# Recognition of HesB by an antibody Fv

The starting design was an antibody Fv directed at the Fe-S cluster assembly protein HesB from Streptosporangiaceae.

Target sequence: MLTLTDNAVEAIRDLMVGEDVPADAGLRISPKPDEAGTLEVALASTPQAGDQVVEKEDVRVFVAEEAVPILDDKSLDAQPGTPGHPTFRLDRVT

Starting design: VH: QVQLVQSGAEVKKPGASVKVSCKAFGYNFTGDLIHWVRQAPGQGLEWVGWIYPGLNKPRYAQKFQGRVTMTRDTSISTAYMELSRLRSDDTAVYYCARGNFRKRGLIDSWGQGTMVTVSS VL: DIQMTQSPSSVSASVGDRVTIACQASQYINKRLNWYQQRPGKAPQLLIYAASTLESGVPSRFSGSGSGTDFTLTINSLQPEDFATYYCQQTYTRRSTFGGGTKLEIK

Folding the sequences together gives this model.
Amino acid sequence: MLTLTDNAVEAIRDLMVGEDVPADAGLRISPKPDEAGTLEVALASTPQAGDQVVEKEDVRVFVAEEAVPILDDKSLDAQPGTPGHPTFRLDRVT
Amino acid sequence: QVQLVQSGAEVKKPGASVKVSCKAFGYNFTGDLIHWVRQAPGQGLEWVGWIYPGLNKPRYAQKFQGRVTMTRDTSISTAYMELSRLRSDDTAVYYCARGNFRKRGLIDSWGQGTMVTVSS
Amino acid sequence: DIQMTQSPSSVSASVGDRVTIACQASQYINKRLNWYQQRPGKAPQLLIYAASTLESGVPSRFSGSGSGTDFTLTINSLQPEDFATYYCQQTYTRRSTFGGGTKLEIK
Repeated sequence: MLTLTDNAVEAIRDLMVGEDVPADAGLRISPKPDEAGTLEVALASTPQAGDQVVEKEDVRVFVAEEAVPILDDKSLDAQPGTPGHPTFRLDRVT
Repeated sequence: QVQLVQSGAEVKKPGASVKVSCKAFGYNFTGDLIHWVRQAPGQGLEWVGWIYPGLNKPRYAQKFQGRVTMTRDTSISTAYMELSRLRSDDTAVYYCARGNFRKRGLIDSWGQGTMVTVSS
Repeated sequence: DIQMTQSPSSVSASVGDRVTIACQASQYINKRLNWYQQRPGKAPQLLIYAASTLESGVPSRFSGSGSGTDFTLTINSLQPEDFATYYCQQTYTRRSTFGGGTKLEIK
């Protein structure tokens, strides 16, 4: 199952804090339809049917069913970028 | 133990401003929200806004937009709420409170309150 | 902002009675509903969060229920120390709002 670092939690929280979204909203990770092997992230108000829901503290990540096998051994991390524009990355969990 | 300690009571004239302080103890100040909630005498609780001290990012209730400013000083773990252009109906006890992100933003600790009286 | 409507605005009851307080949200809030107790001259204290979860140290005579827009707080065996005002609060949006309060008076 995808894990979230403390940096990722803080980055997702920071994205959500200024938005007037439901508290159940989260970051959704799914395959890009136009680029094989590439994932995309977007804010979503609810998980879609079949999504894996990963929760840590006050943040939620929704993993599209097709992306679950890709992310099962990964950790989502983040670096601070411009305020409100963090850079996310995936690291292999050892 | 989590504790929030607020500045003392204030008496102000209409048109003035007031700045209330809230010093936090016993937790990571930049890791949680600070809410501001007021209560007029004999009335209910009214949410004024919050600040996220980690980003210095406030959010205000619509009623207070343009009159309230929430700031913080992370070096002394202190949040501030400044309310300007005071009028008599701003007379209230003003509370700060911690919104605990580990409990999904739940308010789980309150300051003792600061009485602000606005009178001619 | 989401409006929270409490009813009744006040209630009188005797020690040992069962009291129910209602809270209604102007839109769907899932279970993002908290209850607070405020005794005269004191800051509010959390009783219940997530609609039905008791905060640590809260007596089991307090219970909460509901989801969506309609919520209740129940005190099953009213004690003298339960004389207070009770507030609901939604946390579904980050612009949180409180209900108007229900004052509980002991006969």

Every structure and outcome below reflects a computational prediction of the interface, and none was measured in a laboratory. Residues are numbered sequentially along each chain.

The Fv sat across a target helix and the loop that followed it. CDR-H2 covered target Asp14, Val17 and Gly18, while CDR-H3 reached target Arg13, Glu55, Glu57 and Asp58. The light chain met the loop farther along, at target Pro22, Ala23 and Asp24. Each variant was made from, and compared with, the best design so far, called the baseline.

## 1. Heavy Arg59 to His, light Tyr92 to Lys

Following heavy Arg59 to His and light Tyr92 to Lys, predicted affinity decreased sharply from the baseline. The arginine, in CDR-H2, had hydrogen-bonded to the backbone of target Gly18. The tyrosine, in CDR-L3, had rested on target Pro22 and formed a main-chain hydrogen bond with Ala23. The variant could not be placed reliably. Histidine may have lacked the reach, or lysine the flat ring that suits proline.

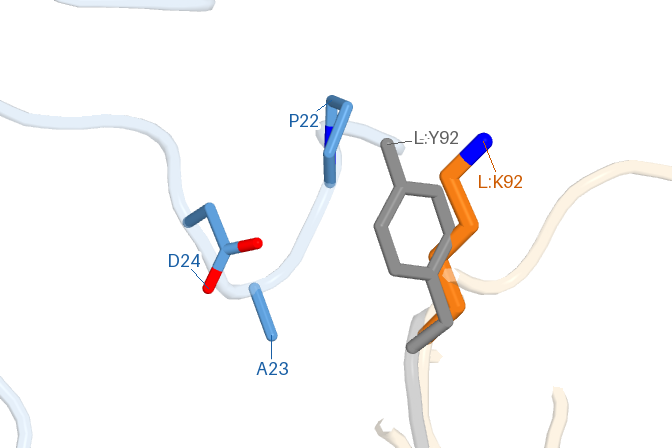
Light Tyr92 to Lys is overlaid on the earlier pose by target Pro22, Ala23 and Asp24, with the old side chain gray, the new one orange and the target blue. Dashes in these pictures mark polar contacts in a single prediction; a bond that most other predictions lack is treated as absent in the text.

## 2. Heavy Lys57 to Tyr, light Arg32 to Ile

Heavy Lys57 to Tyr with light Arg32 to Ile left the modelled hold far looser. The lysine, in CDR-H2, had lain against target Val17 and Gly18. The arginine, in CDR-L1, had formed a salt bridge with target Asp24 and a hydrogen bond to the backbone of Ala23. No dependable binding geometry emerged, and this variant could not apportion the loss.

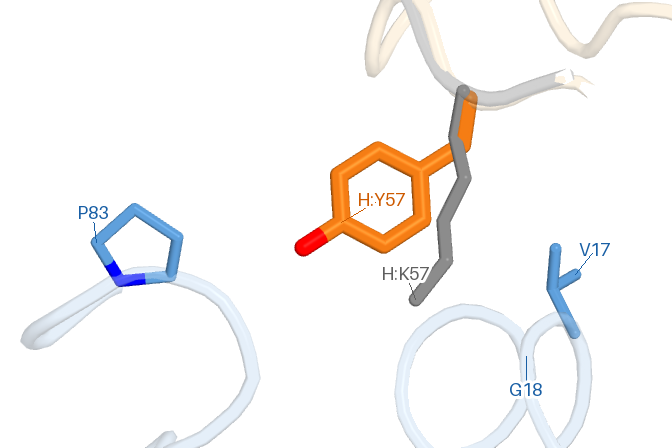
Heavy Lys57 to Tyr is overlaid on the earlier pose by target Val17, Gly18 and Pro83.

## 3. Light Arg32 to Ile

The effect of light Arg32 to Ile alone was a large reduction in predicted target engagement. Isoleucine could reproduce neither polar interaction with target Ala23 and Asp24, and its short, branched side chain probably offered little packing in exchange. This mutation was enough by itself to leave the placement of the Fv uncertain.

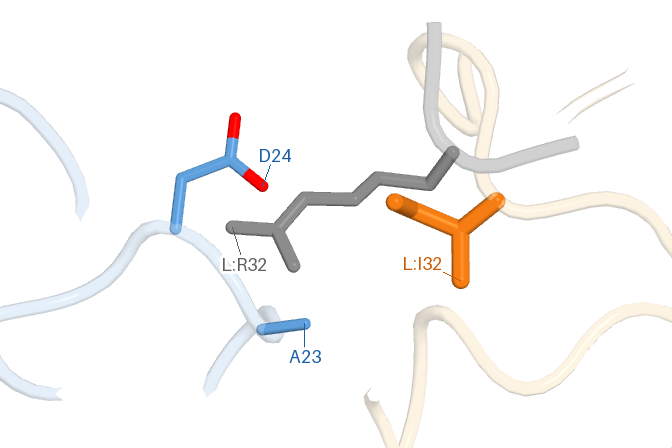
Light Arg32 to Ile is shown with target Ala23 and Asp24.

## 4. Heavy Arg104 to Tyr

The heavy Arg104 to Tyr variant was expected to bind much less avidly than the baseline. This CDR-H3 arginine had formed a salt bridge with target Glu55, and its replacement gave no well-defined complex. A neutral ring was presumably a poor match for so acidic a patch.

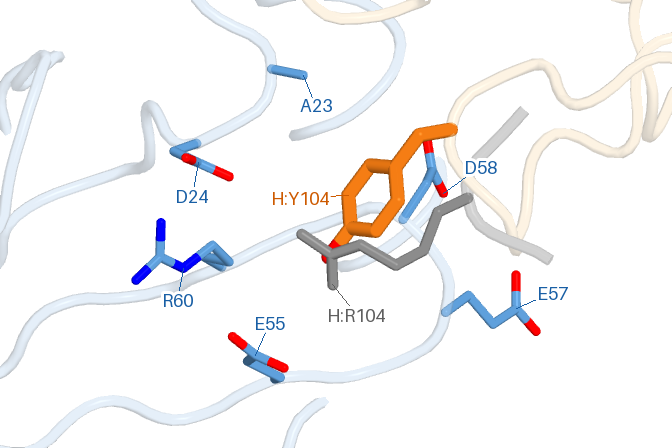
Heavy Arg104 to Tyr is overlaid on the earlier pose near target Glu55, Glu57, Asp58 and Arg60.

## 5. Heavy Arg102 to Glu, light Arg94 to Tyr

Under heavy Arg102 to Glu and light Arg94 to Tyr, computed affinity moved downward. Heavy Arg102 had leaned on target Glu57, whereas light Arg94 had only grazed target Met16 and Asp58. The new contacts could not be assigned with confidence, but making the Fv more negative beside an acidic loop plausibly caused repulsion.

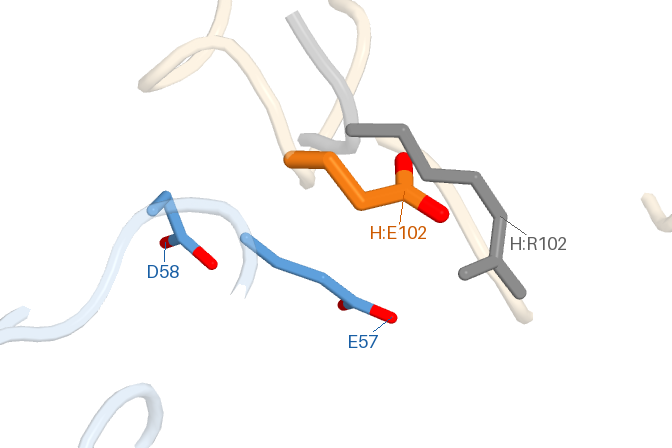
Heavy Arg102 to Glu is overlaid on the earlier pose by target Glu57 and Asp58.

## 6. Heavy Gly54 to Arg, light Arg32 to Phe

After heavy Gly54 to Arg and light Arg32 to Phe, predicted affinity increased greatly, and both mutations entered the baseline. Where glycine had made no lasting contact, the new CDR-H2 arginine formed a salt bridge with Asp14 on the target helix. Light Phe32 gave up the earlier polar bonds but lay against target Ala23 and Asp24, perhaps supplying a broad face that isoleucine had lacked.

CDR-H3 also adjusted. Heavy Arg104 gained hydrogen bonds to the target backbone at Ala23 and Asp58, while heavy Phe101 and Arg102 lost their packing with target Asp58 and Glu57, respectively. Neither mutation could be credited alone.

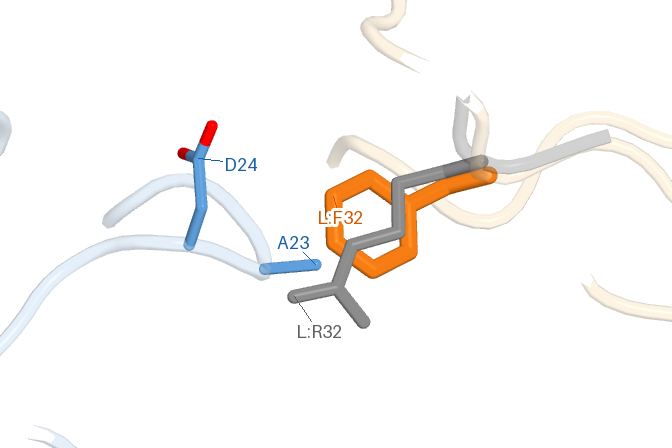
Light Arg32 to Phe is shown with target Ala23 and Asp24.

## 7. Heavy Leu33 to Asp, heavy Arg54 to Leu

Heavy Leu33 to Asp with heavy Arg54 to Leu made the predicted grip much looser. Leucine could not maintain the salt bridge to target Asp14, and the CDR-H1 aspartate put a charge at a position that had brushed the nonpolar target Val17. Either change might explain why the Fv found no convincing orientation.

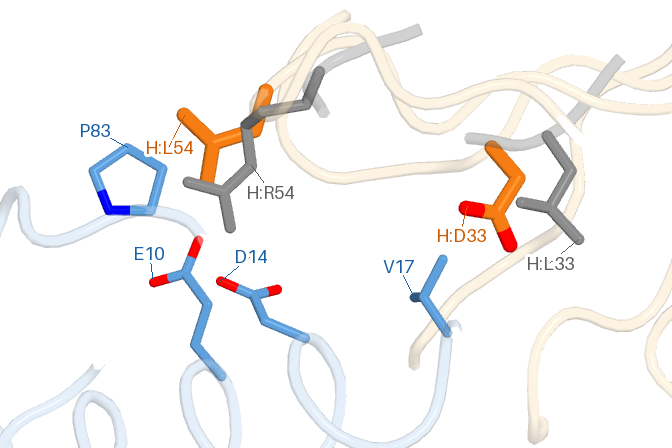
Heavy Arg54 to Leu and Leu33 to Asp are shown with target Glu10, Asp14, Val17 and Pro83.

## 8. Heavy Tyr52 to Val, light Tyr92 to Trp

Together, heavy Tyr52 to Val and light Tyr92 to Trp reduced modelled engagement relative to the baseline. Heavy Tyr52 had hydrogen-bonded to target Asp14 and covered Val17, but valine lost the bond and scarcely reached Val17. Light Trp92 preserved the contacts with target Pro22, Ala23 and Asp24, which made the heavy mutation the likelier cause. Elsewhere, heavy Arg59 lost a salt bridge with target Asp20, and light Arg94 a hydrogen bond to the backbone of target Glu19.

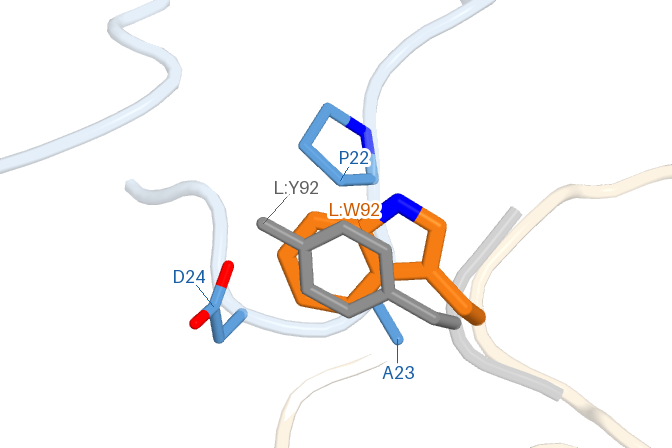
Light Tyr92 to Trp is shown with target Pro22, Ala23 and Asp24.

## 9. Heavy Ile107 to Leu

The heavy Ile107 to Leu variant was predicted to bind more avidly and became the baseline. Neither side chain at this CDR-H3 position touched the target consistently, so the benefit was probably indirect. Heavy Arg54 gained a salt bridge with target Glu10, and heavy Tyr52 settled against target Asp14, while heavy Arg104 released target Ala23 and Asp58.

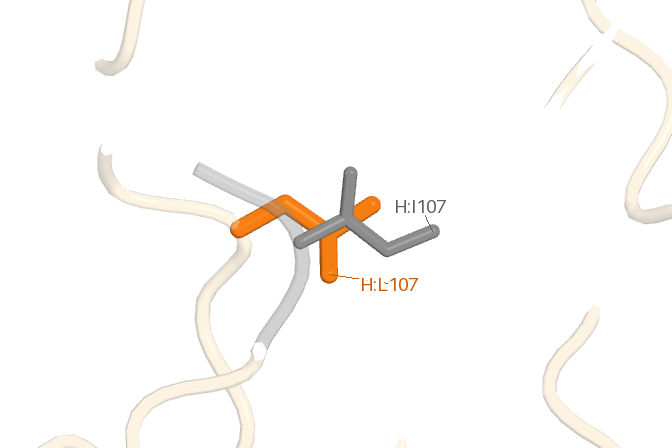
Heavy Ile107 to Leu is shown with no target residue near enough to draw.

## 10. Heavy Arg59 to Gln, heavy Phe101 to Glu

With heavy Arg59 to Gln and heavy Phe101 to Glu, expected affinity moved downward. Glutamine reduced the salt bridge with target Asp20 to a glancing contact. Glutamate still lay against target Arg13 and Val17, as the ring had, but brought a negative charge close to target Asp58. New bonds elsewhere, including a salt bridge from light Arg94 to target Asp20, apparently did not compensate.

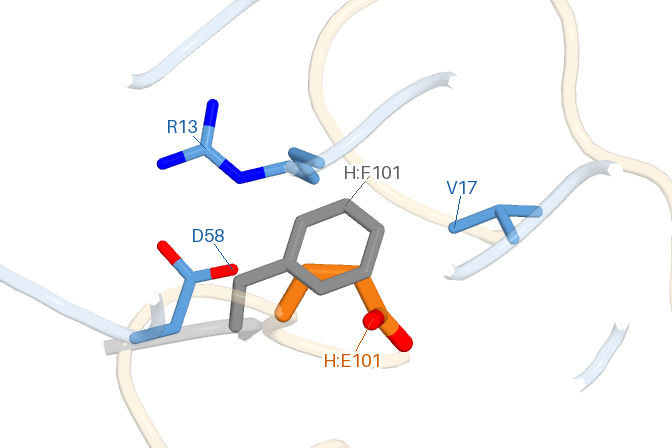
Heavy Phe101 to Glu is shown with target Arg13, Val17 and Asp58.

## 11. Heavy Pro58 to Thr, heavy Arg104 to Lys

Following heavy Pro58 to Thr and heavy Arg104 to Lys, predicted affinity was roughly maintained, and the baseline was kept. Heavy position 58 made no persistent contact in either form. Heavy Arg104 had no regular partner by this stage, whereas lysine formed a salt bridge with target Glu55. The positive charge was conserved, but the new pairing brought no evident net gain.

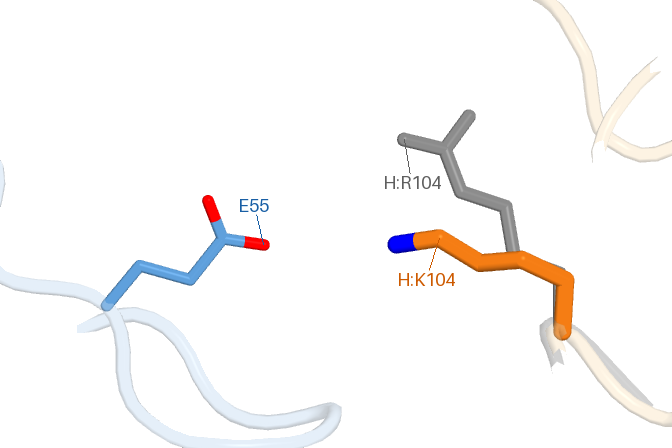
Heavy Arg104 to Lys is shown with target Glu55.

## 12. Heavy Phe101 to Trp, light Thr91 to Ser

Heavy Phe101 to Trp with light Thr91 to Ser left the computed hold looser. Tryptophan met target Arg13, Val17 and Asp58 as phenylalanine had, and serine, like threonine, only skimmed target Ala23. Heavy Arg102 even gained a salt bridge with target Glu57. The contacts did not explain the decline.

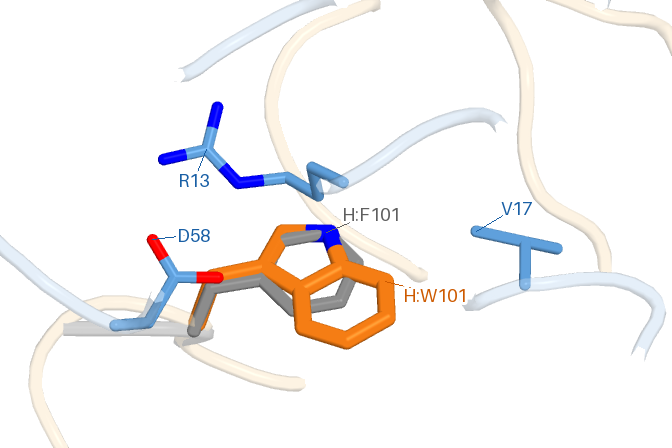
Heavy Phe101 to Trp is shown with target Arg13, Val17 and Asp58.

## 13. Heavy Phe101 to Asp, light Tyr92 to Leu

The joint effect of heavy Phe101 to Asp and light Tyr92 to Leu was a reduction in predicted engagement. Aspartate lost the ring's packing against target Arg13, Val17 and Asp58, and set a like charge near Asp58. Leucine kept the contacts with target Pro22 and Ala23 but not Asp24, which also lost its hydrogen bond from light Asn30. Both sites may have contributed.

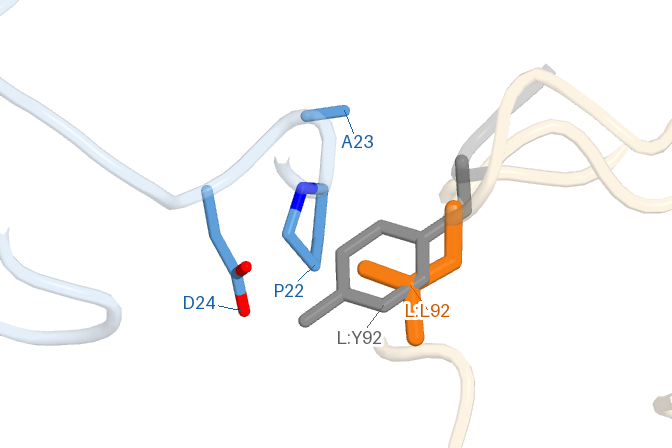
Light Tyr92 to Leu is shown with target Pro22, Ala23 and Asp24.

## 14. Heavy Pro58 to Thr, heavy Leu106 to Gly

The variant with heavy Pro58 to Thr and heavy Leu106 to Gly was expected to bind more avidly, and both mutations were carried forward. Neither position engaged the target steadily before or after, so the contacts offered no explanation. Since heavy Thr58 had also appeared in the neutral variant 11, glycine may have helped by letting CDR-H3 relax, although it was never tested alone.

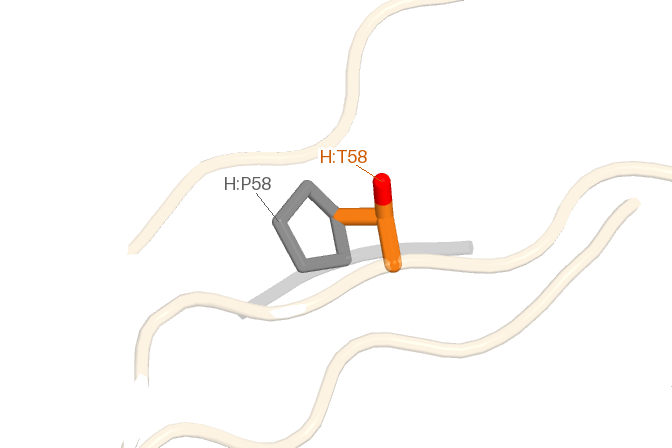
Heavy Pro58 to Thr is shown with no target residue near enough to draw.

## 15. Heavy Tyr52 to Ala, heavy Leu55 to Tyr

Under heavy Tyr52 to Ala and heavy Leu55 to Tyr, modelled affinity moved downward. Alanine gave up the hydrogen bond and packing with target Asp14 and hardly reached Val17. Heavy Tyr55 lay against target Asp14 and Pro83 as leucine had, while heavy Arg54 and Arg102 lost packing with target Asp14 and Glu57, respectively. As in variant 8, removal of the heavy Tyr52 side chain was a plausible but unproven cause.

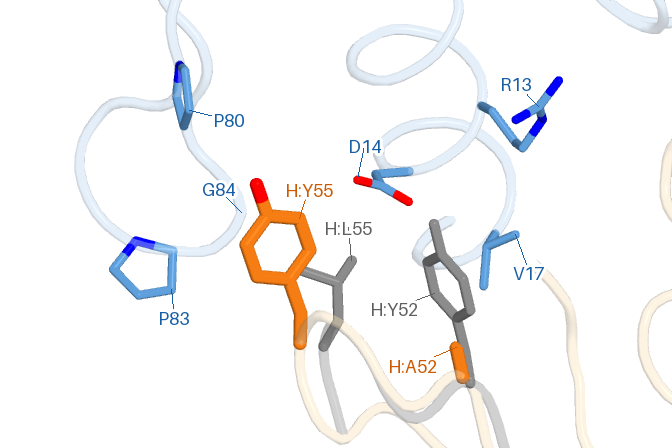
Heavy Leu55 to Tyr and Tyr52 to Ala are shown near target Arg13, Asp14, Val17 and Pro83.

## The final design

Variant 14 was the best overall and was predicted to bind far better than the start. It carried heavy Gly54 to Arg, Pro58 to Thr, Leu106 to Gly and Ile107 to Leu, together with light Arg32 to Phe.

Final design: VH: QVQLVQSGAEVKKPGASVKVSCKAFGYNFTGDLIHWVRQAPGQGLEWVGWIYPRLNKTRYAQKFQGRVTMTRDTSISTAYMELSRLRSDDTAVYYCARGNFRKRGGLDSWGQGTMVTVSS VL: DIQMTQSPSSVSASVGDRVTIACQASQYINKFLNWYQQRPGKAPQLLIYAASTLESGVPSRFSGSGSGTDFTLTINSLQPEDFATYYCQQTYTRRSTFGGGTKLEIK

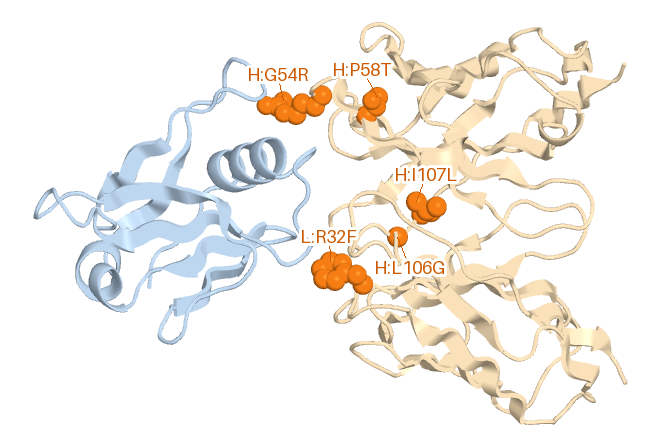
The final complex is shown with the target pale blue, the binder pale orange and the side chains that differ from the start as orange spheres.

## What HesB asks of a binder

At the target helix, the predictions favored positive charge beside aromatic packing. Heavy Arg54 paired with target Glu10 and Asp14, and heavy Trp50, Tyr52 and Phe101 gathered around target Val17, with the tyrosine also hydrogen-bonding to Asp14.

Along the following loop, they favored a long cation at heavy 59 for target Asp20, and rings at light 32 and 92 over target Pro22 to Asp24. Light Asn30 and Arg94 added hydrogen bonds. Away from direct contact, the preferred design had leucine at heavy 107 and, as a pair, threonine at heavy 58 and glycine at heavy 106.

The predictions disfavored isoleucine at light 32 and tyrosine at heavy 104, each tested alone. On the weaker evidence of paired mutations, they also argued against shrinking heavy Tyr52, enlarging heavy Phe101, removing the charge at heavy 54 or 59, and presenting carboxylates at heavy 33, 101 or 102 to this largely acidic surface.